Researcher: The target is a bacterial PadR family transcriptional regulator: MTSAVERAQTQLRKGVLEYCVLASLRAAPAYGLELATLLGRDRVLLASEGTLYPLLSRLRTQGLVATTWQESTSGPPRRYYELTDDGHAALDAFTATWQPFRDAVDSLLEDPR

The starting design is a 63-residue minibinder: DDEEEKVQLAVEMVPGGYSVERVAEAIKKMSPEAKRAARALIRQQYEEHGFEEWFDKIEALLQ

Predicted starting complex, target first:
């Protein structure tokens, strides 16, 4: 049986996690371990590394991220992800919508009785 | 417990910045059939992109 907390976390991630990935790429391209480390830090946003790669694949298919290979003199090439123009636009739209949405939810949760 | 997802994760780990030790550890936990599939896919990808020596390192850790 899934706990109530775990079920709530799953539902919260469904609408938000992809934009957290986009936000993580806003300043610079990143490879998978960097994203997994950042997003998995406290296990709030990303519960396991196994969920990140299907999400990245979907974002690439949707045209929101692109990949490049970076050579290394001391190790194997790495696959870097970066935002496309559509990715930046999607992140901007989410950012504009997020604050009023968050404020509305917080108001209901903090409503004094 | 989804072995196909574990195979796909293992394939992406080195290009994702993980060490060969982490890949070998993941492969050791797989069923024999999943191990074979993962090793074949990793070999193919690494040869295609010119870093087959990293596959050799993984194989050495699996011995």
């Amino acid at each position: 049986m899934t706990s109530a907390v775990e079920r709530a976390q799953t539902q919260l991630r469904k609408g938000v996690l992809e934009y957290c990935v986009l936000a993580s790429l806003r300043a610079a391209p990143a490879y998978g371990l960097e994203l997994a480390t950042l997003l998995g830090r406290d296990r709030v946003l990303l519960a396991s590394e196994g969920t990140l790669y299907p999400l990245l694949s979907r974002l690439r298919t949707q045209g929101l991220v692109a990949t490049t290979w970076q050579e290394s003199t001391s190790g194997p090439p790495r696959r870097y992800y970066e935002l496309t123009d559509d990715g930046h636009a999607a992140l901007d739209a989410f950012t504009a919508t997020w604050q009023p949405f968050r404020d509305a939810v917080d108001s209901l949760l903090e409503d004094p009785r | 417990d989804d072995e196909e997802e574990k195979v796909q994760l293992a394939v992406e780990m080195v290009p994702g910045g993980y060490s060969v030790e982490r890949v070998a550890e993941a492969i050791k936990k797989m069923s024999p059939e999943a191990k074979r599939a993962a090793r074949a896919l990793i070999r193919q990808q690494y040869e295609e992109h010119g870093f087959e020596e990293w596959f050799d390192k993984i194989e050495a850790l699996l011995q």

Where do they meet?

Modeller: The site spans the target's helical residues L33, E49 and Y53, its strand residues W69 and R79, and a loop carrying G75, P76 and P77. The binder's first two helices and the loop between them cover the helical patch and R79, while its third and fourth helices lie against W69 and the target loop. All structures and binding effects here are computed estimates, untested by experiment. Each mutant is compared with the reference, the best design so far.

Researcher: How does G16W+G17W affect affinity?

Modeller: Predicted affinity decreases. In the binder's loop, G16 makes a backbone hydrogen bond with target L33, and G17 only grazes the target. The mutant has no reliable pose. Two tryptophans may crowd the loop or restrict a shape that glycine allows.

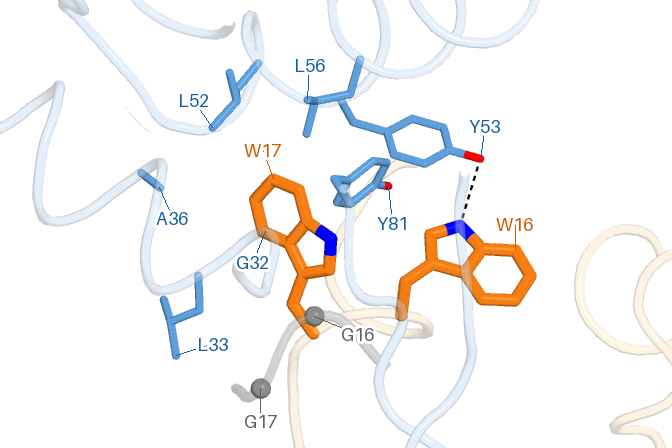
G16W+G17W near target L33 and Y53, with old side chains gray, new ones orange and target residues blue. In every panel, a dashed line is a polar contact in that particular model; the text goes by what most predictions agree on, which may be fewer bonds.

Researcher: What is the expected effect of E12R+H49F on binding?

Modeller: It is expected to diminish binding. Binder E12 rests on target Y53 and forms a salt bridge with R79, while binder H49 lies against target W69. The mutant's placement is uncertain, but arginine plausibly turns attraction to R79 into repulsion.

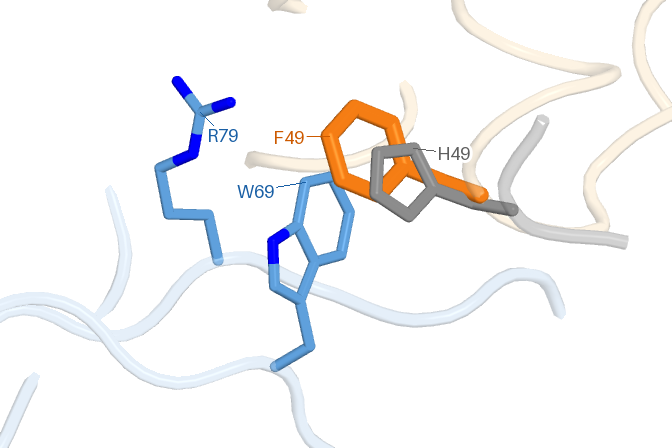
H49F laid onto the reference pose, beside target W69 and R79.

Researcher: What does L9P+E12L do to the strength of the complex?

Modeller: It is predicted to weaken it. Both original residues touch target Y53 from the first helix, and no dependable pose emerges without them. Proline may disrupt that helix, and leucine cannot pair with the charge of target R79.

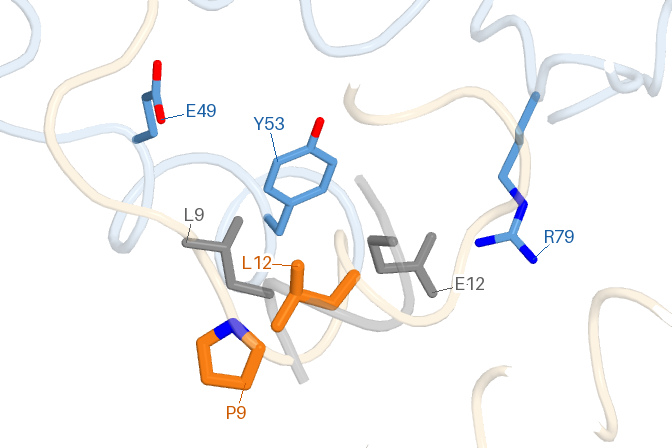
L9P+E12L laid onto the reference pose, near target E49, Y53 and R79.

Researcher: With E12R+R22D, would the complex be more or less stable?

Modeller: Less stable, by prediction. The swaps reverse the binder's side of its salt bridges, E12 with target R79 and R22, in the second helix, with target E49. The new contacts are unresolved, though like charges would probably face each other at both places.

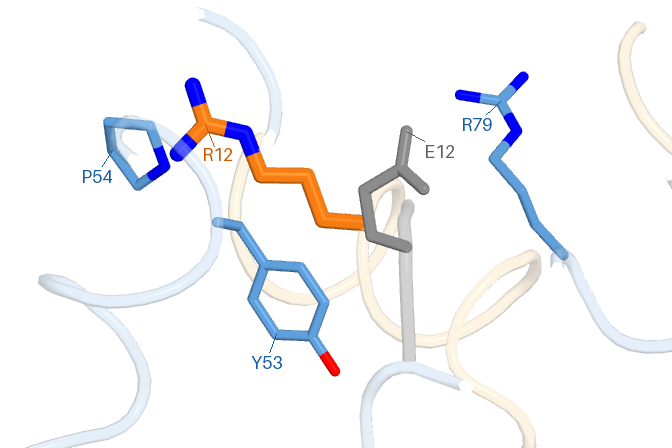
E12R with target Y53, P54 and R79.

Researcher: Evaluate the effect of E12W+W54I on affinity.

Modeller: Computed affinity decreases. The binder gives up its acid near target R79 and the broad fourth-helix ring that covers target G75 and P76. Either loss could matter, and the mutant cannot be placed with confidence.

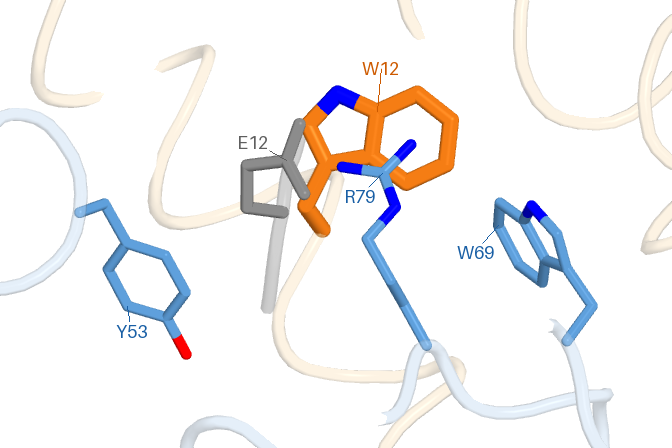
E12W laid onto the reference pose, near target Y53, W69 and R79.

Researcher: What should V7I+H49R do to binding?

Modeller: It is expected to have essentially no effect. Binder position 7 makes no lasting target contact with either side chain. In the third helix, R49 lies on target W69 as histidine does, and its approach to the positive target R79 brings no evident net penalty.

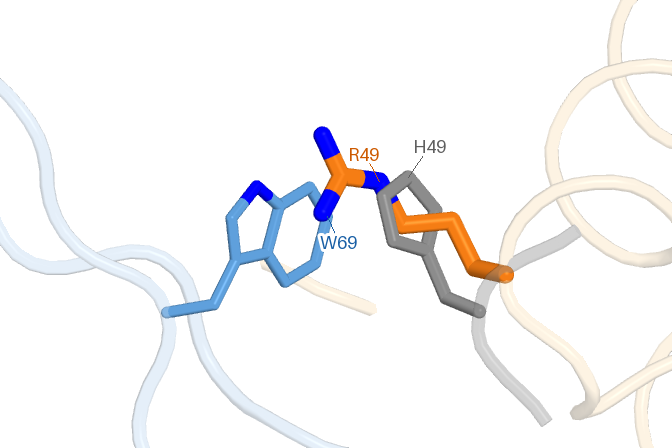
H49R beside target W69.

Researcher: Does Q44K change the strength of the complex?

Modeller: Nothing notable is predicted. Neither glutamine nor lysine at this third-helix position holds a contact with the target, which probably explains the indifference.

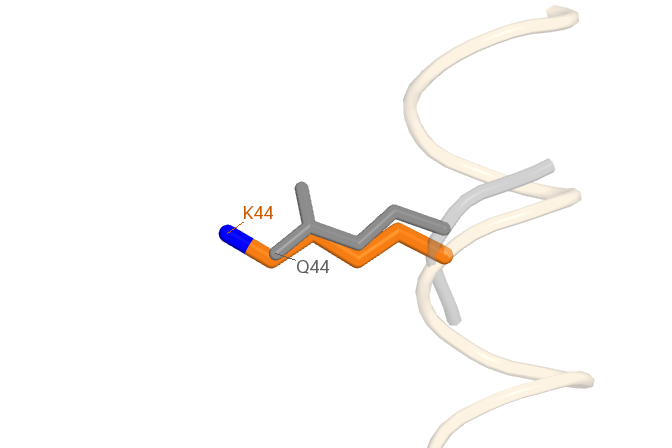
Q44K, with no target residue close enough to draw.

Researcher: Would L9I make the complex more or less stable?

Modeller: About equally stable in the model. Leucine touches target Y53, whereas isoleucine touches nearby G50, so one nonpolar contact seems to substitute for another.

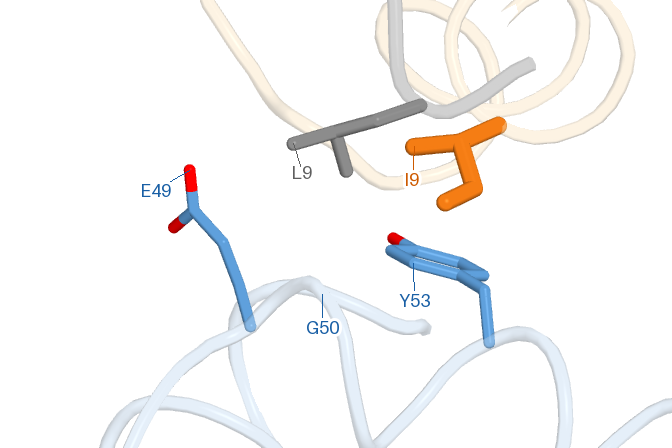
L9I with target E49, G50 and Y53.

Researcher: How does H49R alone affect affinity?

Modeller: There is no discernible effect on predicted affinity. Arginine preserves the contact with target W69, perhaps because its flat end, like histidine's ring, can lie against tryptophan. The starting design remains the reference.

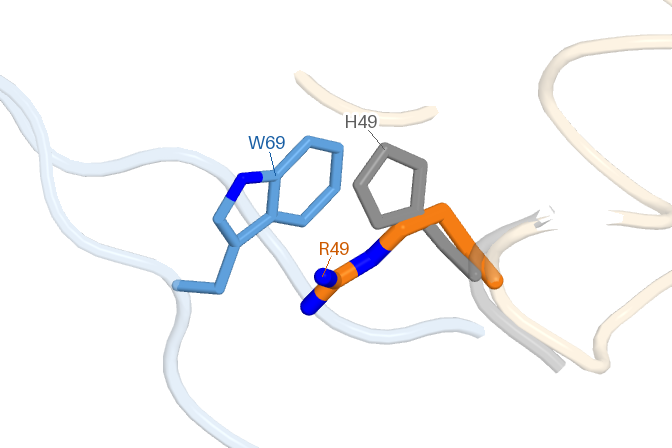
H49R next to target W69.

Researcher: What is the expected effect of G16L+Y18V?

Modeller: Binding is expected to diminish. In the reference, binder G16 bonds to the backbone of target L33, while Y18 lies against target L33 and E49 and hydrogen-bonds to E49. No clear pose results for the mutant. Valine lacks tyrosine's reach and hydroxyl, and leucine may crowd the loop.

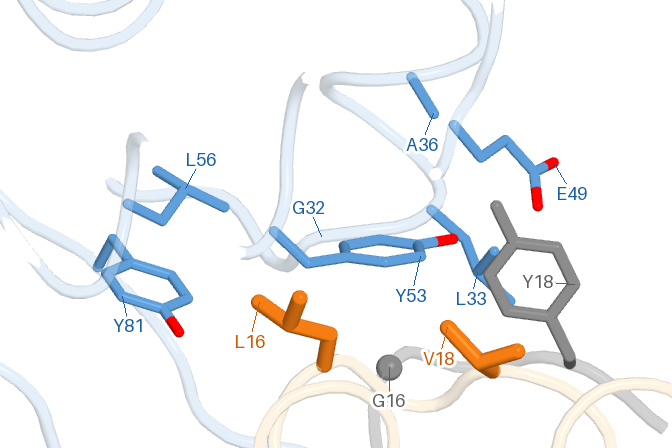
G16L+Y18V near target L33, E49 and Y53.

Researcher: What does P15A+Q45M do to the strength of the complex?

Modeller: It is predicted to strengthen it, and this mutant becomes the reference. At the end of the first helix, A15 keeps proline's contact with target W69 and its backbone hydrogen bond to R79, and now also nestles against R79. In the third helix, M45 settles onto target W69, which glutamine only brushes. Binder Y46 gains target P77, while binder V14 loses P76. Methionine's flexible, nonpolar chain suits an aromatic surface, but either swap could supply the gain.

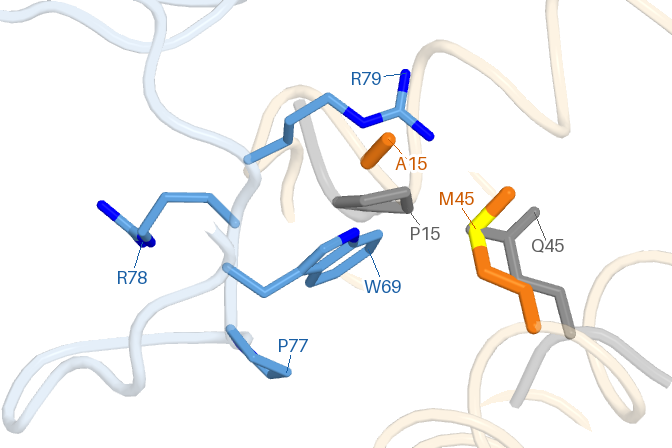
P15A+Q45M with target W69, P77 and R79.

Researcher: With Y18F+H49R added, would the complex be more or less stable?

Modeller: Less stable, the prediction says, with no trustworthy pose. In this reference, binder Y18 hydrogen-bonds to target E49 and Y53, and binder H49 to target W69. The earlier neutrality of H49R points toward the missing tyrosine hydroxyl, although histidine now has a hydrogen bond to lose too.

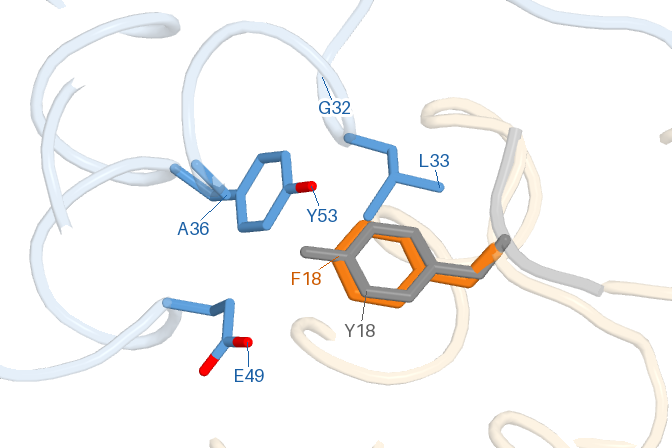
Y18F among target L33, E49 and Y53.

Researcher: Evaluate the effect of A15D+F51L on affinity.

Modeller: Modelled affinity decreases. Binder A15 fits against target W69 and R79, and F51, in the fourth helix, against target W69, E71 and P77. The mutant's arrangement is unclear. Aspartate may be costly to bury, and leucine may cover less surface than the ring.

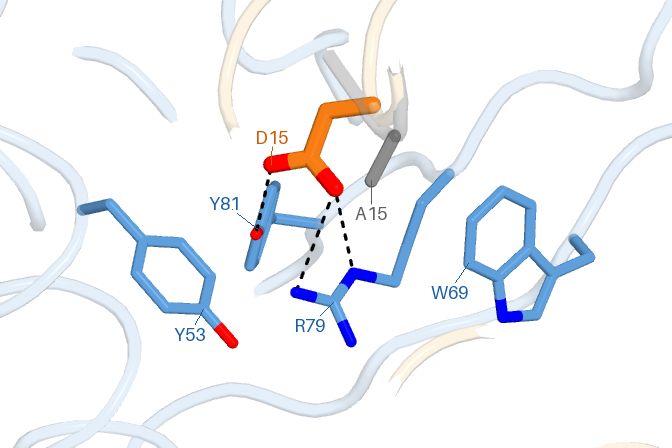
A15D near target Y53, W69 and R79.

Researcher: What is expected of A15E on its own?

Modeller: It is expected to diminish binding. Alanine's close fit with target W69 and R79 gives way to an uncertain pose. Despite the positive arginine nearby, this spot appears unsuited to a longer, charged side chain.

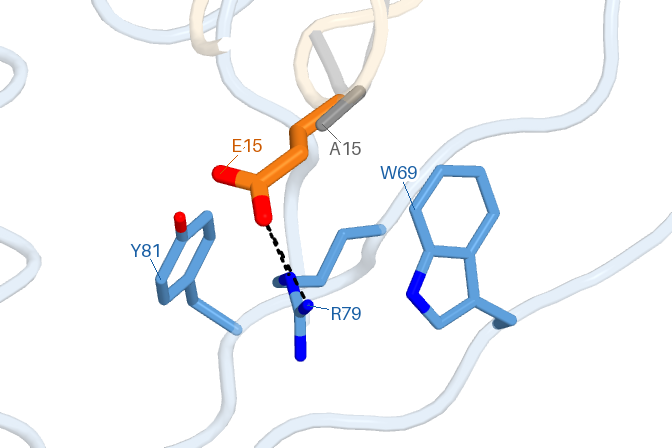
A15E beside target W69, R79 and Y81.

Researcher: What does Y46I+F51L do to the complex's strength?

Modeller: It weakens it in the prediction. Both binder rings lie against target P77, with F51 also reaching W69 and E71. Aromatic faces pair well with proline, and aliphatic replacements may not reproduce that fit, though their contacts cannot be established.

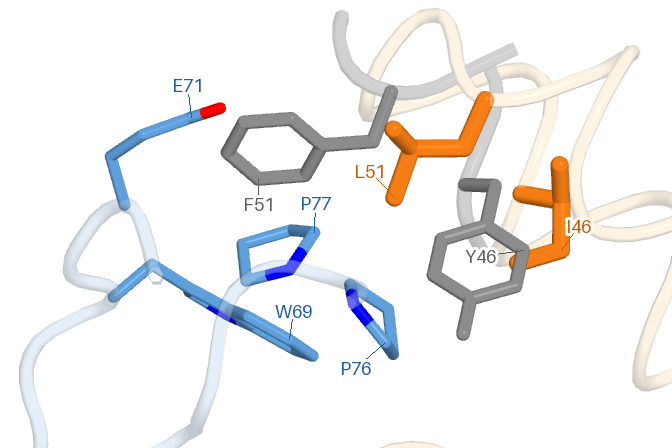
Y46I+F51L with target W69, E71 and P77.

Researcher: Would E12D+L61A leave the complex more or less stable?

Modeller: More stable, as computed, so both swaps join the reference. The shorter D12 still touches target Y53 but lacks the salt bridge to R79, and binder Y46 loses target P77. Position 61, in the fourth helix, has no persistent target contact before or after. The contacts do not explain this gain.

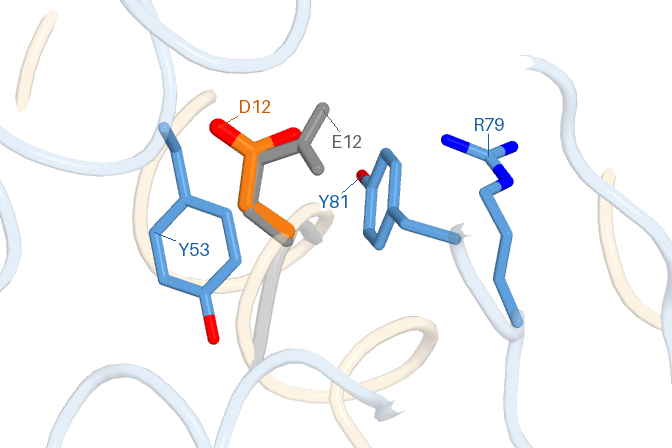
E12D with target Y53, R79 and Y81.

Researcher: How does V14A affect affinity?

Modeller: Predicted affinity increases greatly, making this the new reference. Valine and alanine both merely skim target P77, so the benefit looks indirect. Binder D12 gains a salt bridge with target R79, G17 a backbone hydrogen bond with target P77, and Y18 a hydrogen bond with target Y53, while F51 leaves target E71. A smaller side chain near the end of the first helix may let the adjoining loop seat better.

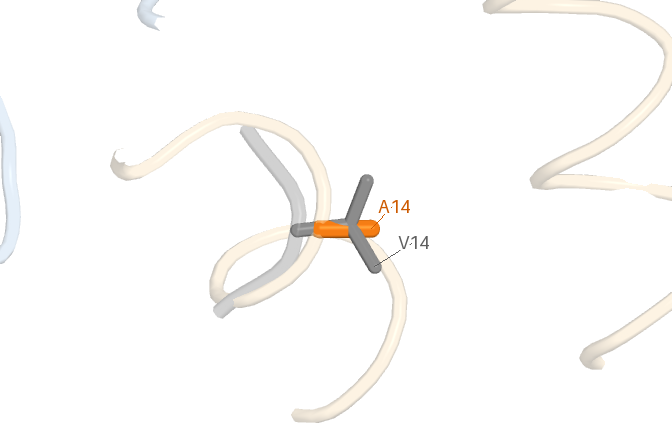
V14A, with no target residue near enough to show.

Researcher: What is the expected effect of G16N+M45R on binding?

Modeller: It is expected to diminish binding sharply. Binder N16 keeps the backbone bond to target L33, adds hydrogen bonds to Y81 and the G32 backbone, and presses against G32 and Y53. However, binder R45 loses methionine's contact with target W69 and sits near the like-charged R79. That arginine loses its salt bridge to binder D12 and its packing with A15, and binder F51 leaves target T73. Disruption around R79 may outweigh the added bonds, but the swaps cannot be judged separately.

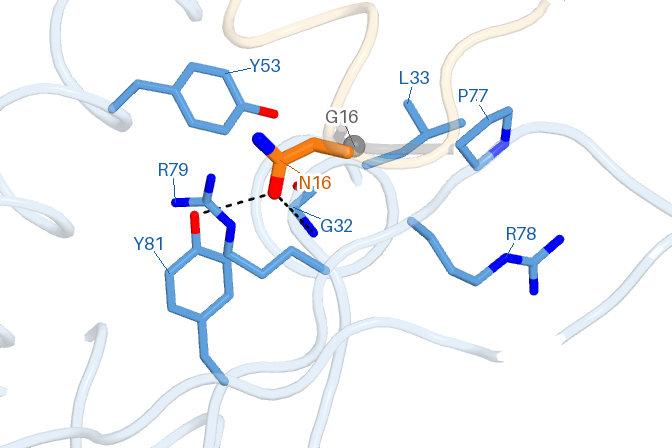
G16N among target G32, L33, Y53 and Y81.

Researcher: What does D12S+A15M do to the strength of the complex?

Modeller: It is predicted to weaken it, so the reference stands. Binder S12 still touches target Y53 but loses the salt bridge to R79, while M15 retains alanine's contacts. The missing charge is a plausible cause, though methionine's bulk could contribute.

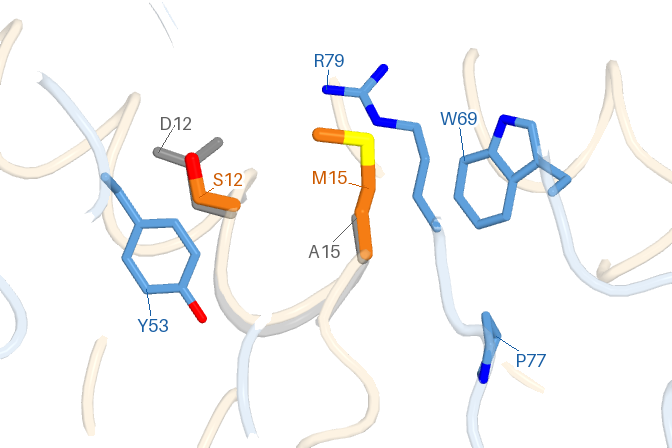
D12S+A15M near target Y53, W69 and R79.

Researcher: Which design comes out best overall?

Modeller: The one carrying E12D+V14A+P15A+Q45M+L61A, which has a confidently modelled interface and is predicted to bind far better than the start: DDEEEKVQLAVDMAAGGYSVERVAEAIKKMSPEAKRAARALIRQMYEEHGFEEWFDKIEAALQ

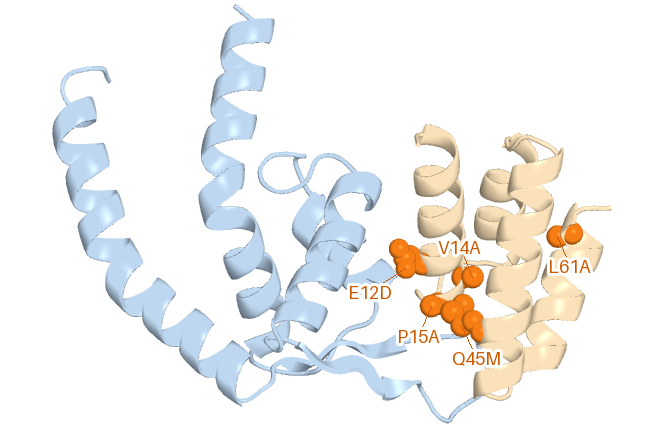
The final complex, with the target pale blue, the binder pale orange and side chains that differ from the start as orange spheres.

Researcher: What does this target want from a binder?

Modeller: The predictions favor small residues where the binder's first helix runs into its loop. There, A15, G16 and G17 make backbone hydrogen bonds to target R79, L33 and P77, respectively. Alanine at neighboring position 14 gives the only gain traceable to a single swap, despite hardly touching the target.

Around that segment, they favor tyrosine at 18 for hydrogen bonds to target E49 and Y53, an acid at 12 facing target R79, and arginine at 22 facing target E49. Binder M45, H49 and F51 surround target W69, and the aromatic Y46, F51 and W54 cover the target's proline-bearing loop. Isoleucine at 9, lysine at 44 and arginine at 49 are each tolerated in the starting design.

The predictions argue against glutamate at 15. They also disfavor bulk in place of the loop glycines, reversed charges at 12 and 22, arginine at 45, and aliphatic replacements for the rings at 18, 46, 51 and 54, although those warnings rest on paired swaps and are less certain for any one position.